The target is a CENP-V/GFA domain-containing protein from Alphaproteobacteria.

Target sequence: MKQTGRCYCGDLHYEFTGPVHSQILCHCRECRYLSGGSANASIVIAEESFQWTKGEPKTYQRSDLETPRTRFFCENCGTHICVKSPPRPGMLVLKIGSLDEHSWFKPEAAIYCCDKQEFHVIPEGIKVLDKA

Starting nanobody binder: QVQLQESGGGLVQPGGSLRLSCAASGSIDVFLFPGWYRQDPGKGRELVALISSRGVTNYAGSVKGRFTISRDNAKNTVYLEMSSLKPEDTAVYYCNAATFEESEYDEQFWGQGTQVTVSS

In silico complex, binder last:
């Protein structure tokens, strides 16, 4: 089934059609910077099932790392769309907040809960890991 | 800590089959996205197959239709069934479990590798 999404301002649009490999809430320290204070709610999909349908994203990689993640975002509005992870080539980590429809999102686990903030609430019935 | 041990490699003729096993010595629960990689001498490791906690699989194009990845979470073990083996499948095969999909923390667990040789 085709899923669609976009950045806040509408300059970027995308779609994907492949299966969803994983559904995760990540509370790590990196995610606090990137989410603005929430856990990152993410899904893992095959990169080959994903395409930009409007616009071109800007990218960011940390310059102090040998194999940094590549983070894709809208340069106009800042919406963080997805991440390519070197340890998982051919896979893409997509932020669910930019999806047009995400009511199907059902996280399997909360990871890096050792970094979880006191005000965060984890859904009942999912696995809770200090790290992944 | 998770430690991974591969087994099942060996010498096989073209067209043959092998089953690789990756046993984990700690909890390698549904969230350590395990996979198989392979490496020829002097090259980087290439992805062969991944399996998610939900059993969704992804294969390199060169092995699709010939290899099957599976997992047994009760035994903390991941398998790679290889069939219709070709000389180009000759490589050291590594099991991998990574805990970070989005974070810059690079906590990956690799086994020592198991040699697969397909001799024509």
């Amino acid at each position: 089934m085709k899923q669609t999404g976009r950045c806040y301002c509408g300059d970027l649009h995308y779609e994907f059609t492949g299966p969803v490999h994983s559904q995760i809430l990540c509370h790590c320290r990196e995610c606090r910077y990137l989410s603005g204070g929430s856990a990152n709610a993410s899904i893992v999909i095959a990169e080959e099932s994903f395409q930009w349908t409007k616009g071109e994203p800007k990218t960011y990689q940390r310059s102090d790392l040998e194999t940094p993640r590549t983070r894709f975002f809208c340069e106009n509005c800042g919406t963080h769309i997805c991440v390519k992870s070197p340890p998982r080539p051919g896979m893409l980590v997509l932020k669910i907040g930019s999806l047009d429809e995400h009511s199907w999102f059902k996280p399997e686990a909360a990871i890096y809960c050792c970094d979880k903030q006191e005000f965060h609430v984890i859904p009942e019935g999912i696995k809770v890991l200090d790290k992944a | 800590q998770v430690q991974l041990q591969e087994s099942g490699g060996g010498l096989v003729q073209p067209g043959g089959s092998l089953r690789l096993s990756c046993a984990a010595s700690g909890s390698i629960d549904v969230f350590l996205f395990p996979g198989w990689y392979r490496q020829d001498p002097g090259k980087g490791r290439e992805l062969v197959a991944l399996i998610s906690s939900r059993g969704v699989t992804n294969y390199a194009g060169s092995v699709k239709g010939r290899f099957t990845i599976s997992r047994d979470n009760a035994k903390n073990t991941v398998y790679l069934e290889m069939s219709s083996l070709k000389p180009e499948d000759t490589a050291v095969y590594y099991c991998n479990a990574a805990t970070f999909e989005e974070s810059e923390y690079d906590e990956q667990f690799w086994g020592q590798g198991t040699q697969v040789t397909v001799s024509s």

Nothing here is measured; all structures and outcomes are computed predictions.

If P34E/S52Y/A98D is made in the starting binder, would you predict stronger or weaker binding?

Result: Weaker, by prediction, so the starting design stays. The mutations touch all three binding loops, CDR1 to CDR3. Neither version can be placed reliably on the target, so contacts cannot explain the difference.

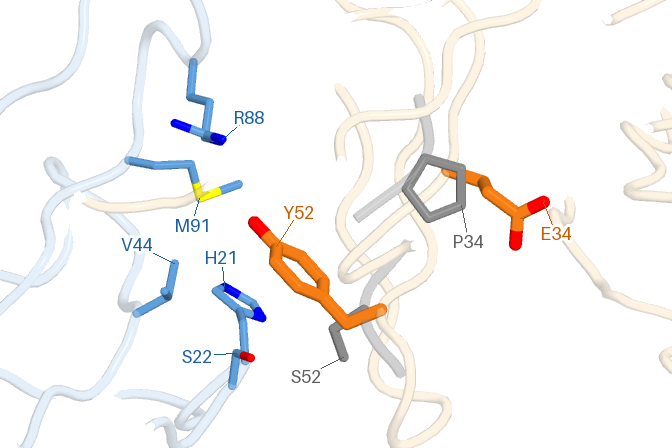
S52Y and P34E near target His21, Ser22 and Arg88, with old side chains gray, new ones orange and target residues blue. Throughout, dashed lines are the polar contacts of just the one model drawn; some don't hold up in repeat predictions, and the text doesn't count them.

Does R54L/T99L impair predicted binding to the target?

Result: No, predicted binding improves, and this becomes the best design so far. The binder now has a credible pose: Leu99 in CDR3 rests against target Ile111 and Ala132, while Leu54 in CDR2 only grazes the surface around target His21. The nonpolar fit of Leu99 plausibly helps, though neither mutation is tested alone.

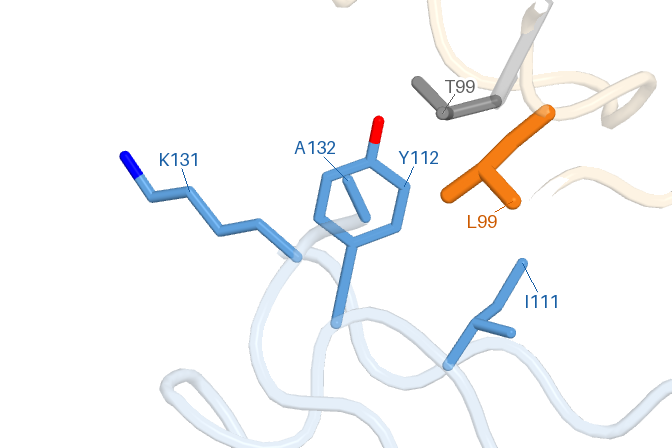
T99L beside target Ile111, Tyr112 and Ala132.

Does L50P/E102D/F109R reduce predicted binding?

Result: Yes, predicted binding falls, and the step is discarded. Binder Leu50 had lain against target Arg88 and Met91, and binder Glu102 had bonded with target Asn40 and Lys95; Phe109 made little contact. The variant's pose is uncertain, but proline may distort CDR2, and the shorter aspartate may not reach those partners.

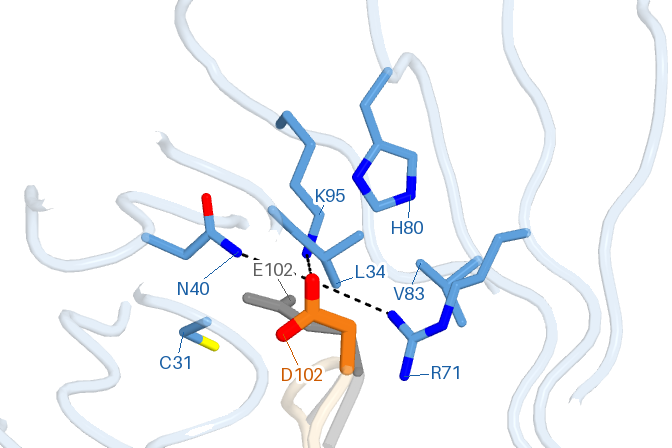
E102D among target Asn40, Arg71 and Lys95.

With F33L/E102K/Y105F, would you expect a stronger or weaker binder?

Result: Much weaker in the prediction, so none is kept. No reliable pose remains. Lysine puts a positive charge where binder Glu102 paired with target Lys95, a likely repulsion. Shrinking binder Phe33, which covered target His21, Val44 and Met91, may also contribute.

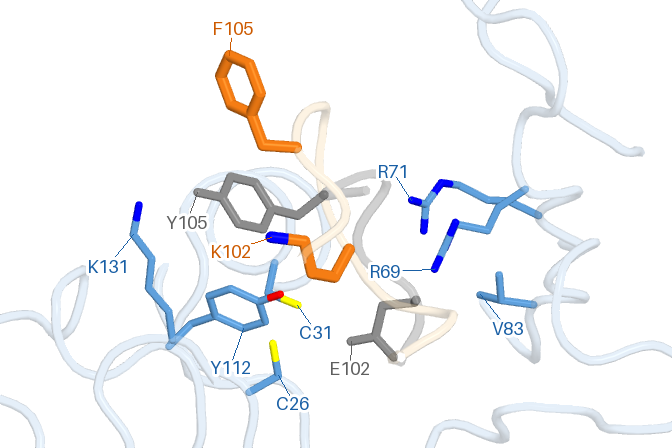
E102K and Y105F, overlaid on the earlier pose, near target Arg69, Arg71 and Tyr112.

Does P34V/Y105W/D106N impair modelled binding?

Result: Yes, modelled binding is impaired, and the mutations are dropped. Binder Tyr105's packing against target Tyr112 gives way to a backbone hydrogen bond from tryptophan, while Val34 and Asn106 make little or no contact. Binder Glu104 gains a salt bridge to target Arg69, so the contacts do not clearly explain the decline.

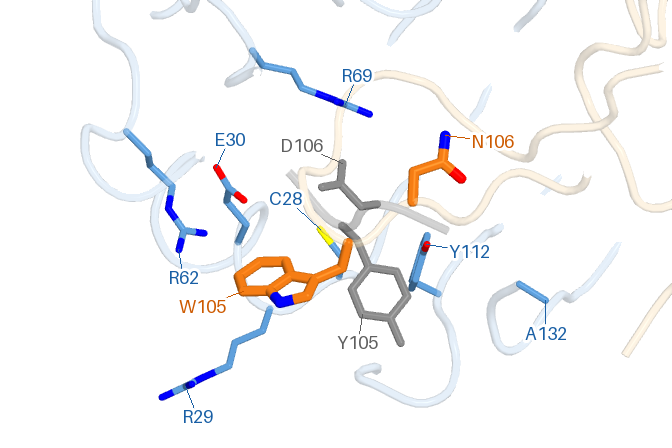
Y105W and D106N near target Glu30, Arg69 and Tyr112.

Is L32F/S53D expected to reduce binding?

Result: Yes, predicted binding drops sharply, and the pair is rejected. Binder Ser53 had hydrogen-bonded to target Glu108, and binder Leu32 had touched that glutamate and target Ile24. The variant has no dependable placement; aspartate may repel the glutamate, and phenylalanine may crowd it.

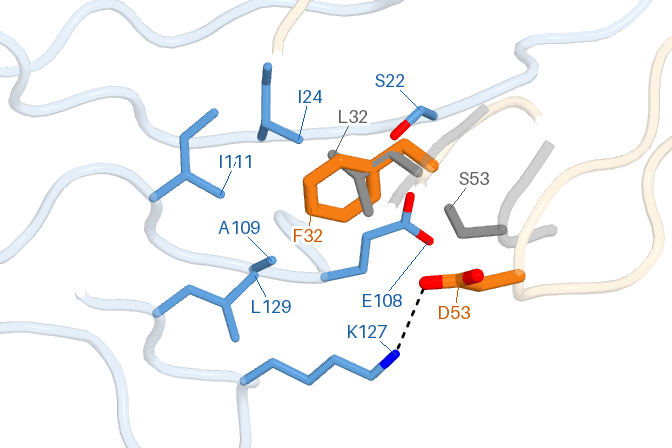
L32F and S53D near target Ile24 and Glu108.

If P34D/S53A is made, would you predict a stronger or weaker binder?

Result: Weaker, as computed, so the best design so far stands. Alanine lacks the hydroxyl that bonded to target Glu108, and aspartate replaces a CDR1 proline that only brushed target Arg88 but may shape the loop. With the pose uncertain, either could be responsible.

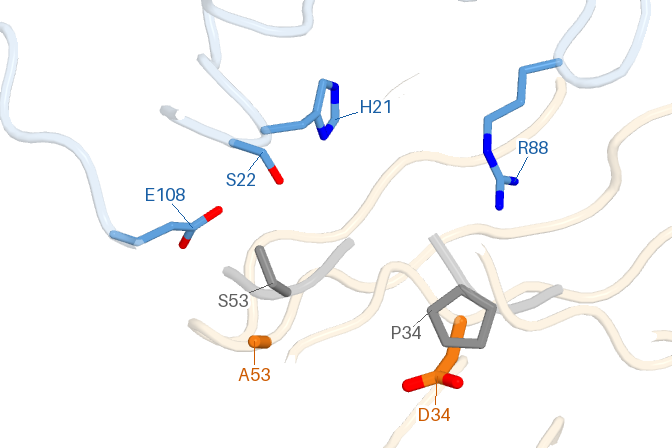
S53A and P34D near target Glu108 and Arg88.

Does E104F impair predicted binding?

Result: Yes, predicted binding is severely impaired, and glutamate stays. In CDR3, Glu104 formed a salt bridge with target Arg71 and a hydrogen bond to the backbone of target Arg69. A phenyl ring can do neither, and the variant finds no convincing pose, suggesting that this arginine-rich patch favors an acid.

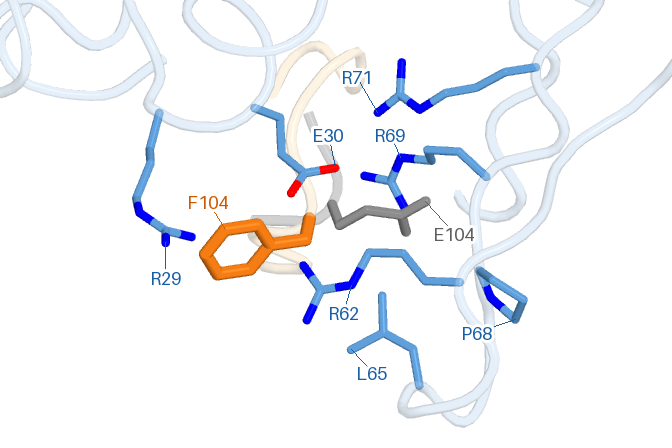
E104F among target Arg62, Arg69 and Arg71.

Does T57A/N58H/E101M reduce modelled binding?

Result: No, modelled binding increases, and all three carry forward. Binder Glu101 had contacted target Ile111 and Tyr112; methionine instead settles among target Val44, Arg88, Met91 and Val93, a largely nonpolar site suited to its flexible chain. Binder Phe100 shifts from target Arg88 to Ile24 and Ile111, and binder His58 adds contact with target His21. The CDR3 rearrangement may help, but no mutation is isolated.

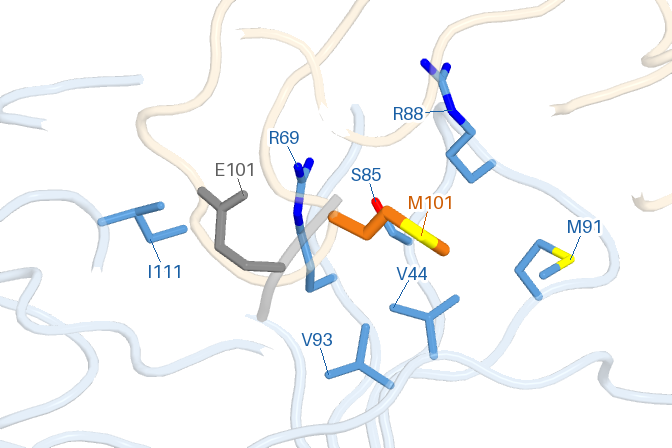
E101M among target Val44, Arg88, Met91 and Val93.

Would you expect L32I/V56D to give a stronger or weaker binder?

Result: Weaker, by prediction, and neither is retained. Binder position 32 loses contact with target Ile24, and aspartate gives up binder Val56's packing against target Pro19 and His21. Binder Tyr37 also loses its hydrogen bond to target Arg88, so the cost may be spread across several sites.

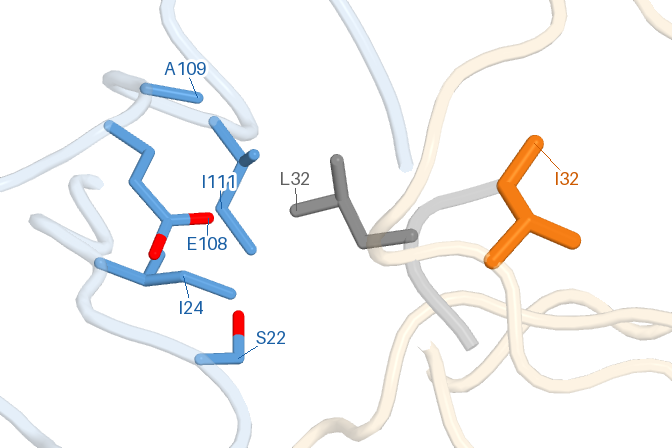
L32I near target Ser22, Ile24 and Glu108.

Does S53V/E102S impair computed binding?

Result: Yes, computed binding suffers, and the step is set aside. Serine at binder position 102 keeps a backbone bond but loses the salt bridges to target Arg71 and Lys95 and the hydrogen bonds to Asn40 and Ser42. Valine forfeits the bond to target Glu108. Both remove polar pairings that probably help hold the loops.

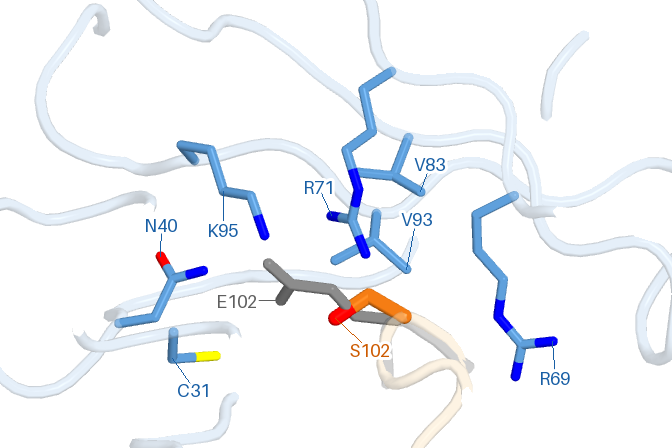
E102S among target Asn40, Arg71 and Lys95.

Does N96W reduce predicted binding?

Result: Yes, predicted binding is reduced, so asparagine remains. At the base of CDR3, Asn96 hydrogen-bonded to target Arg88, whereas tryptophan merely leans on it. Binder Phe33 and Tyr37 lose their hydrogen bonds to that arginine and Leu50 its packing, suggesting that the bulky ring disrupts the whole cluster.

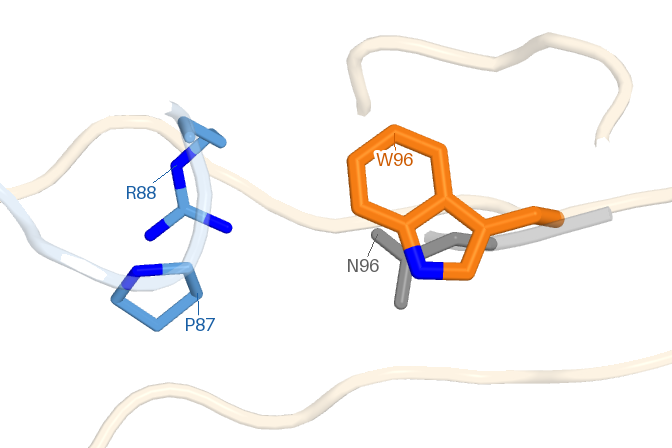
N96W beside target Pro87 and Arg88.

If S52E/E102Q is made, would you call the modelled binder stronger or weaker?

Result: Far weaker in the model, and both are dropped. No trustworthy pose emerges. Glutamine keeps binder Glu102's length but lacks the charge that paired with target Arg71 and Lys95. Glutamate may also fit poorly where the small binder Ser52 bonded to the backbone of target His21.

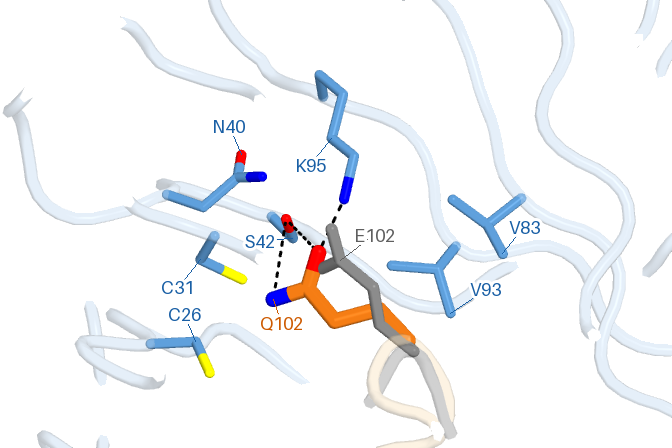
E102Q among target Asn40, Ser42 and Lys95.

Does D29Y impair predicted binding?

Result: No, predicted binding is about the same, and the best design so far is unchanged. In CDR1, tyrosine loses Asp29's backbone hydrogen bond with target Lys127, and binder Glu102 loses its salt bridge to target Arg71. Neither contact appears essential here.

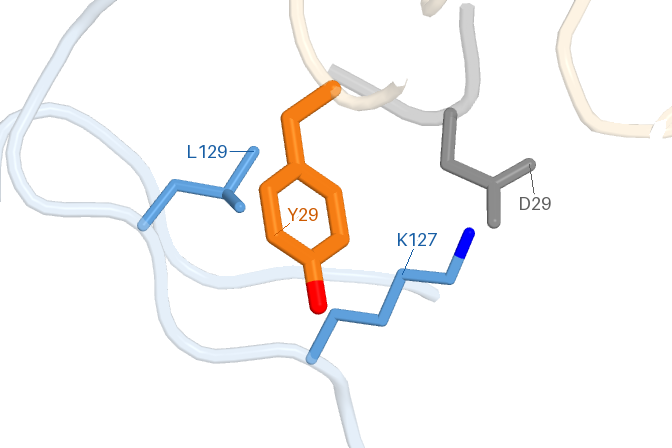
D29Y near target Lys127 and Leu129.

Is L50E/F100S expected to reduce binding?

Result: Yes, predicted binding declines, and the pair is not kept. Binder Glu50 trades leucine's packing for a salt bridge to target Arg88, while serine loses binder Phe100's packing against target Ile24, Cys26 and Ile111. The new charge pair apparently cannot repay the lost nonpolar contact.

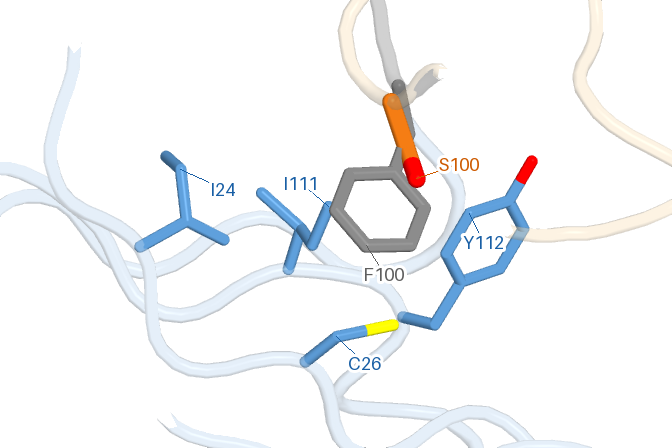
F100S near target Ile24, Cys26 and Ile111.

With F100Y/Q108E, would you predict a stronger or weaker binder?

Result: Stronger, as predicted, and both are adopted. Binder Tyr100 keeps the ring's contacts with target Ile24, Cys26 and Ile111 and adds a hydrogen bond to target Ser42. Binder position 108 touches target Pro87 before and after. The added hydroxyl is a plausible cause, though the new charge may contribute.

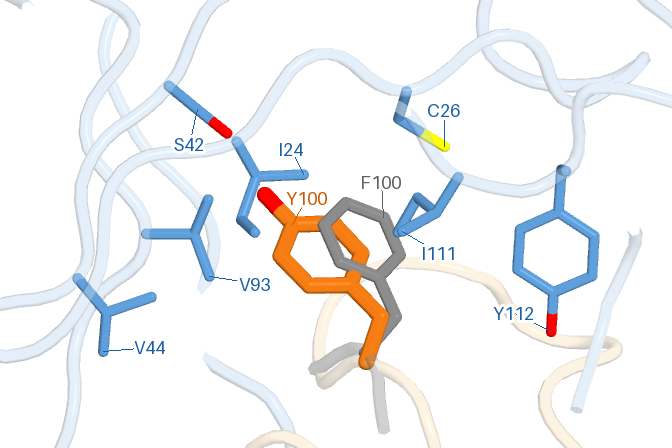
F100Y among target Ile24, Ser42 and Ile111.

Does S103Q impair modelled binding?

Result: No, modelled binding improves, and the mutation is kept. In CDR3, glutamine gives up serine's hydrogen bond to target Glu30 but reaches target Cys26, Cys28 and Tyr112. Binder Tyr105 gains contacts with target Glu30 and Arg62, and binder Glu107 a backbone bond with target Tyr112. These gains seem to outweigh losses at binder Leu32, Phe33 and Leu99.

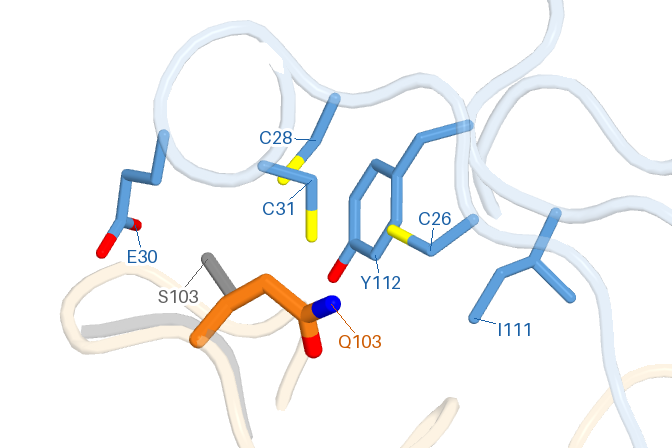
S103Q among target Cys26, Cys28, Glu30 and Tyr112.

The best design overall carries R54L/T57A/N58H/T99L/F100Y/E101M/S103Q/Q108E. It has a confidently modelled interface and is predicted to bind far better than the start.

Final sequence: QVQLQESGGGLVQPGGSLRLSCAASGSIDVFLFPGWYRQDPGKGRELVALISSLGVAHYAGSVKGRFTISRDNAKNTVYLEMSSLKPEDTAVYYCNAALYMEQEYDEEFWGQGTQVTVSS

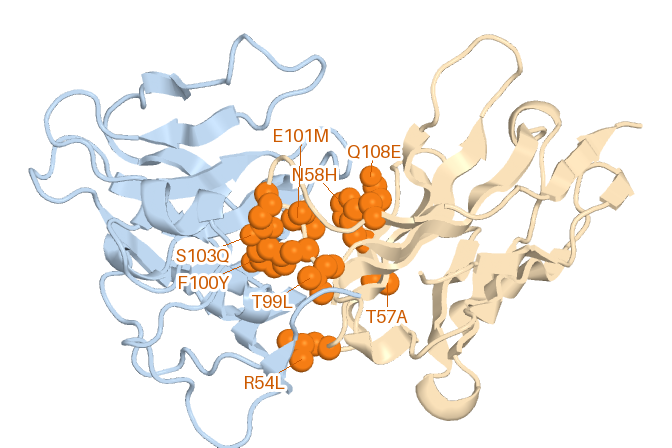
The final complex, with the target pale blue, the binder pale orange and side chains that differ from the start as orange spheres.

The predictions favor a binder whose CDR3 carries the interface with a nonpolar stretch followed by a polar one. Leu99, Tyr100 and Met101 cover target Ile24, Val44, Met91, Val93 and Ile111, with the tyrosine also bonding to target Ser42. Glutamate at 102 pairs with target Lys95 and Arg71, glutamine at 103 reaches target Cys26 and Cys28, and glutamate at 104 lies against target Arg69.

In support, the models favor binder Asn96, Tyr37 and Leu50 around target Arg88; binder Phe33, Ser52 and Val56 around target His21; and a small hydrogen-bond donor, binder Ser53, facing target Glu108.

They argue most directly against bulky aromatics at binder positions 96 and 104. Evidence from combined mutations also discourages shortening, neutralizing or reversing the charge of Glu102, removing the ring at 100, and replacing Leu32, Pro34, Leu50, Ser52 or Ser53.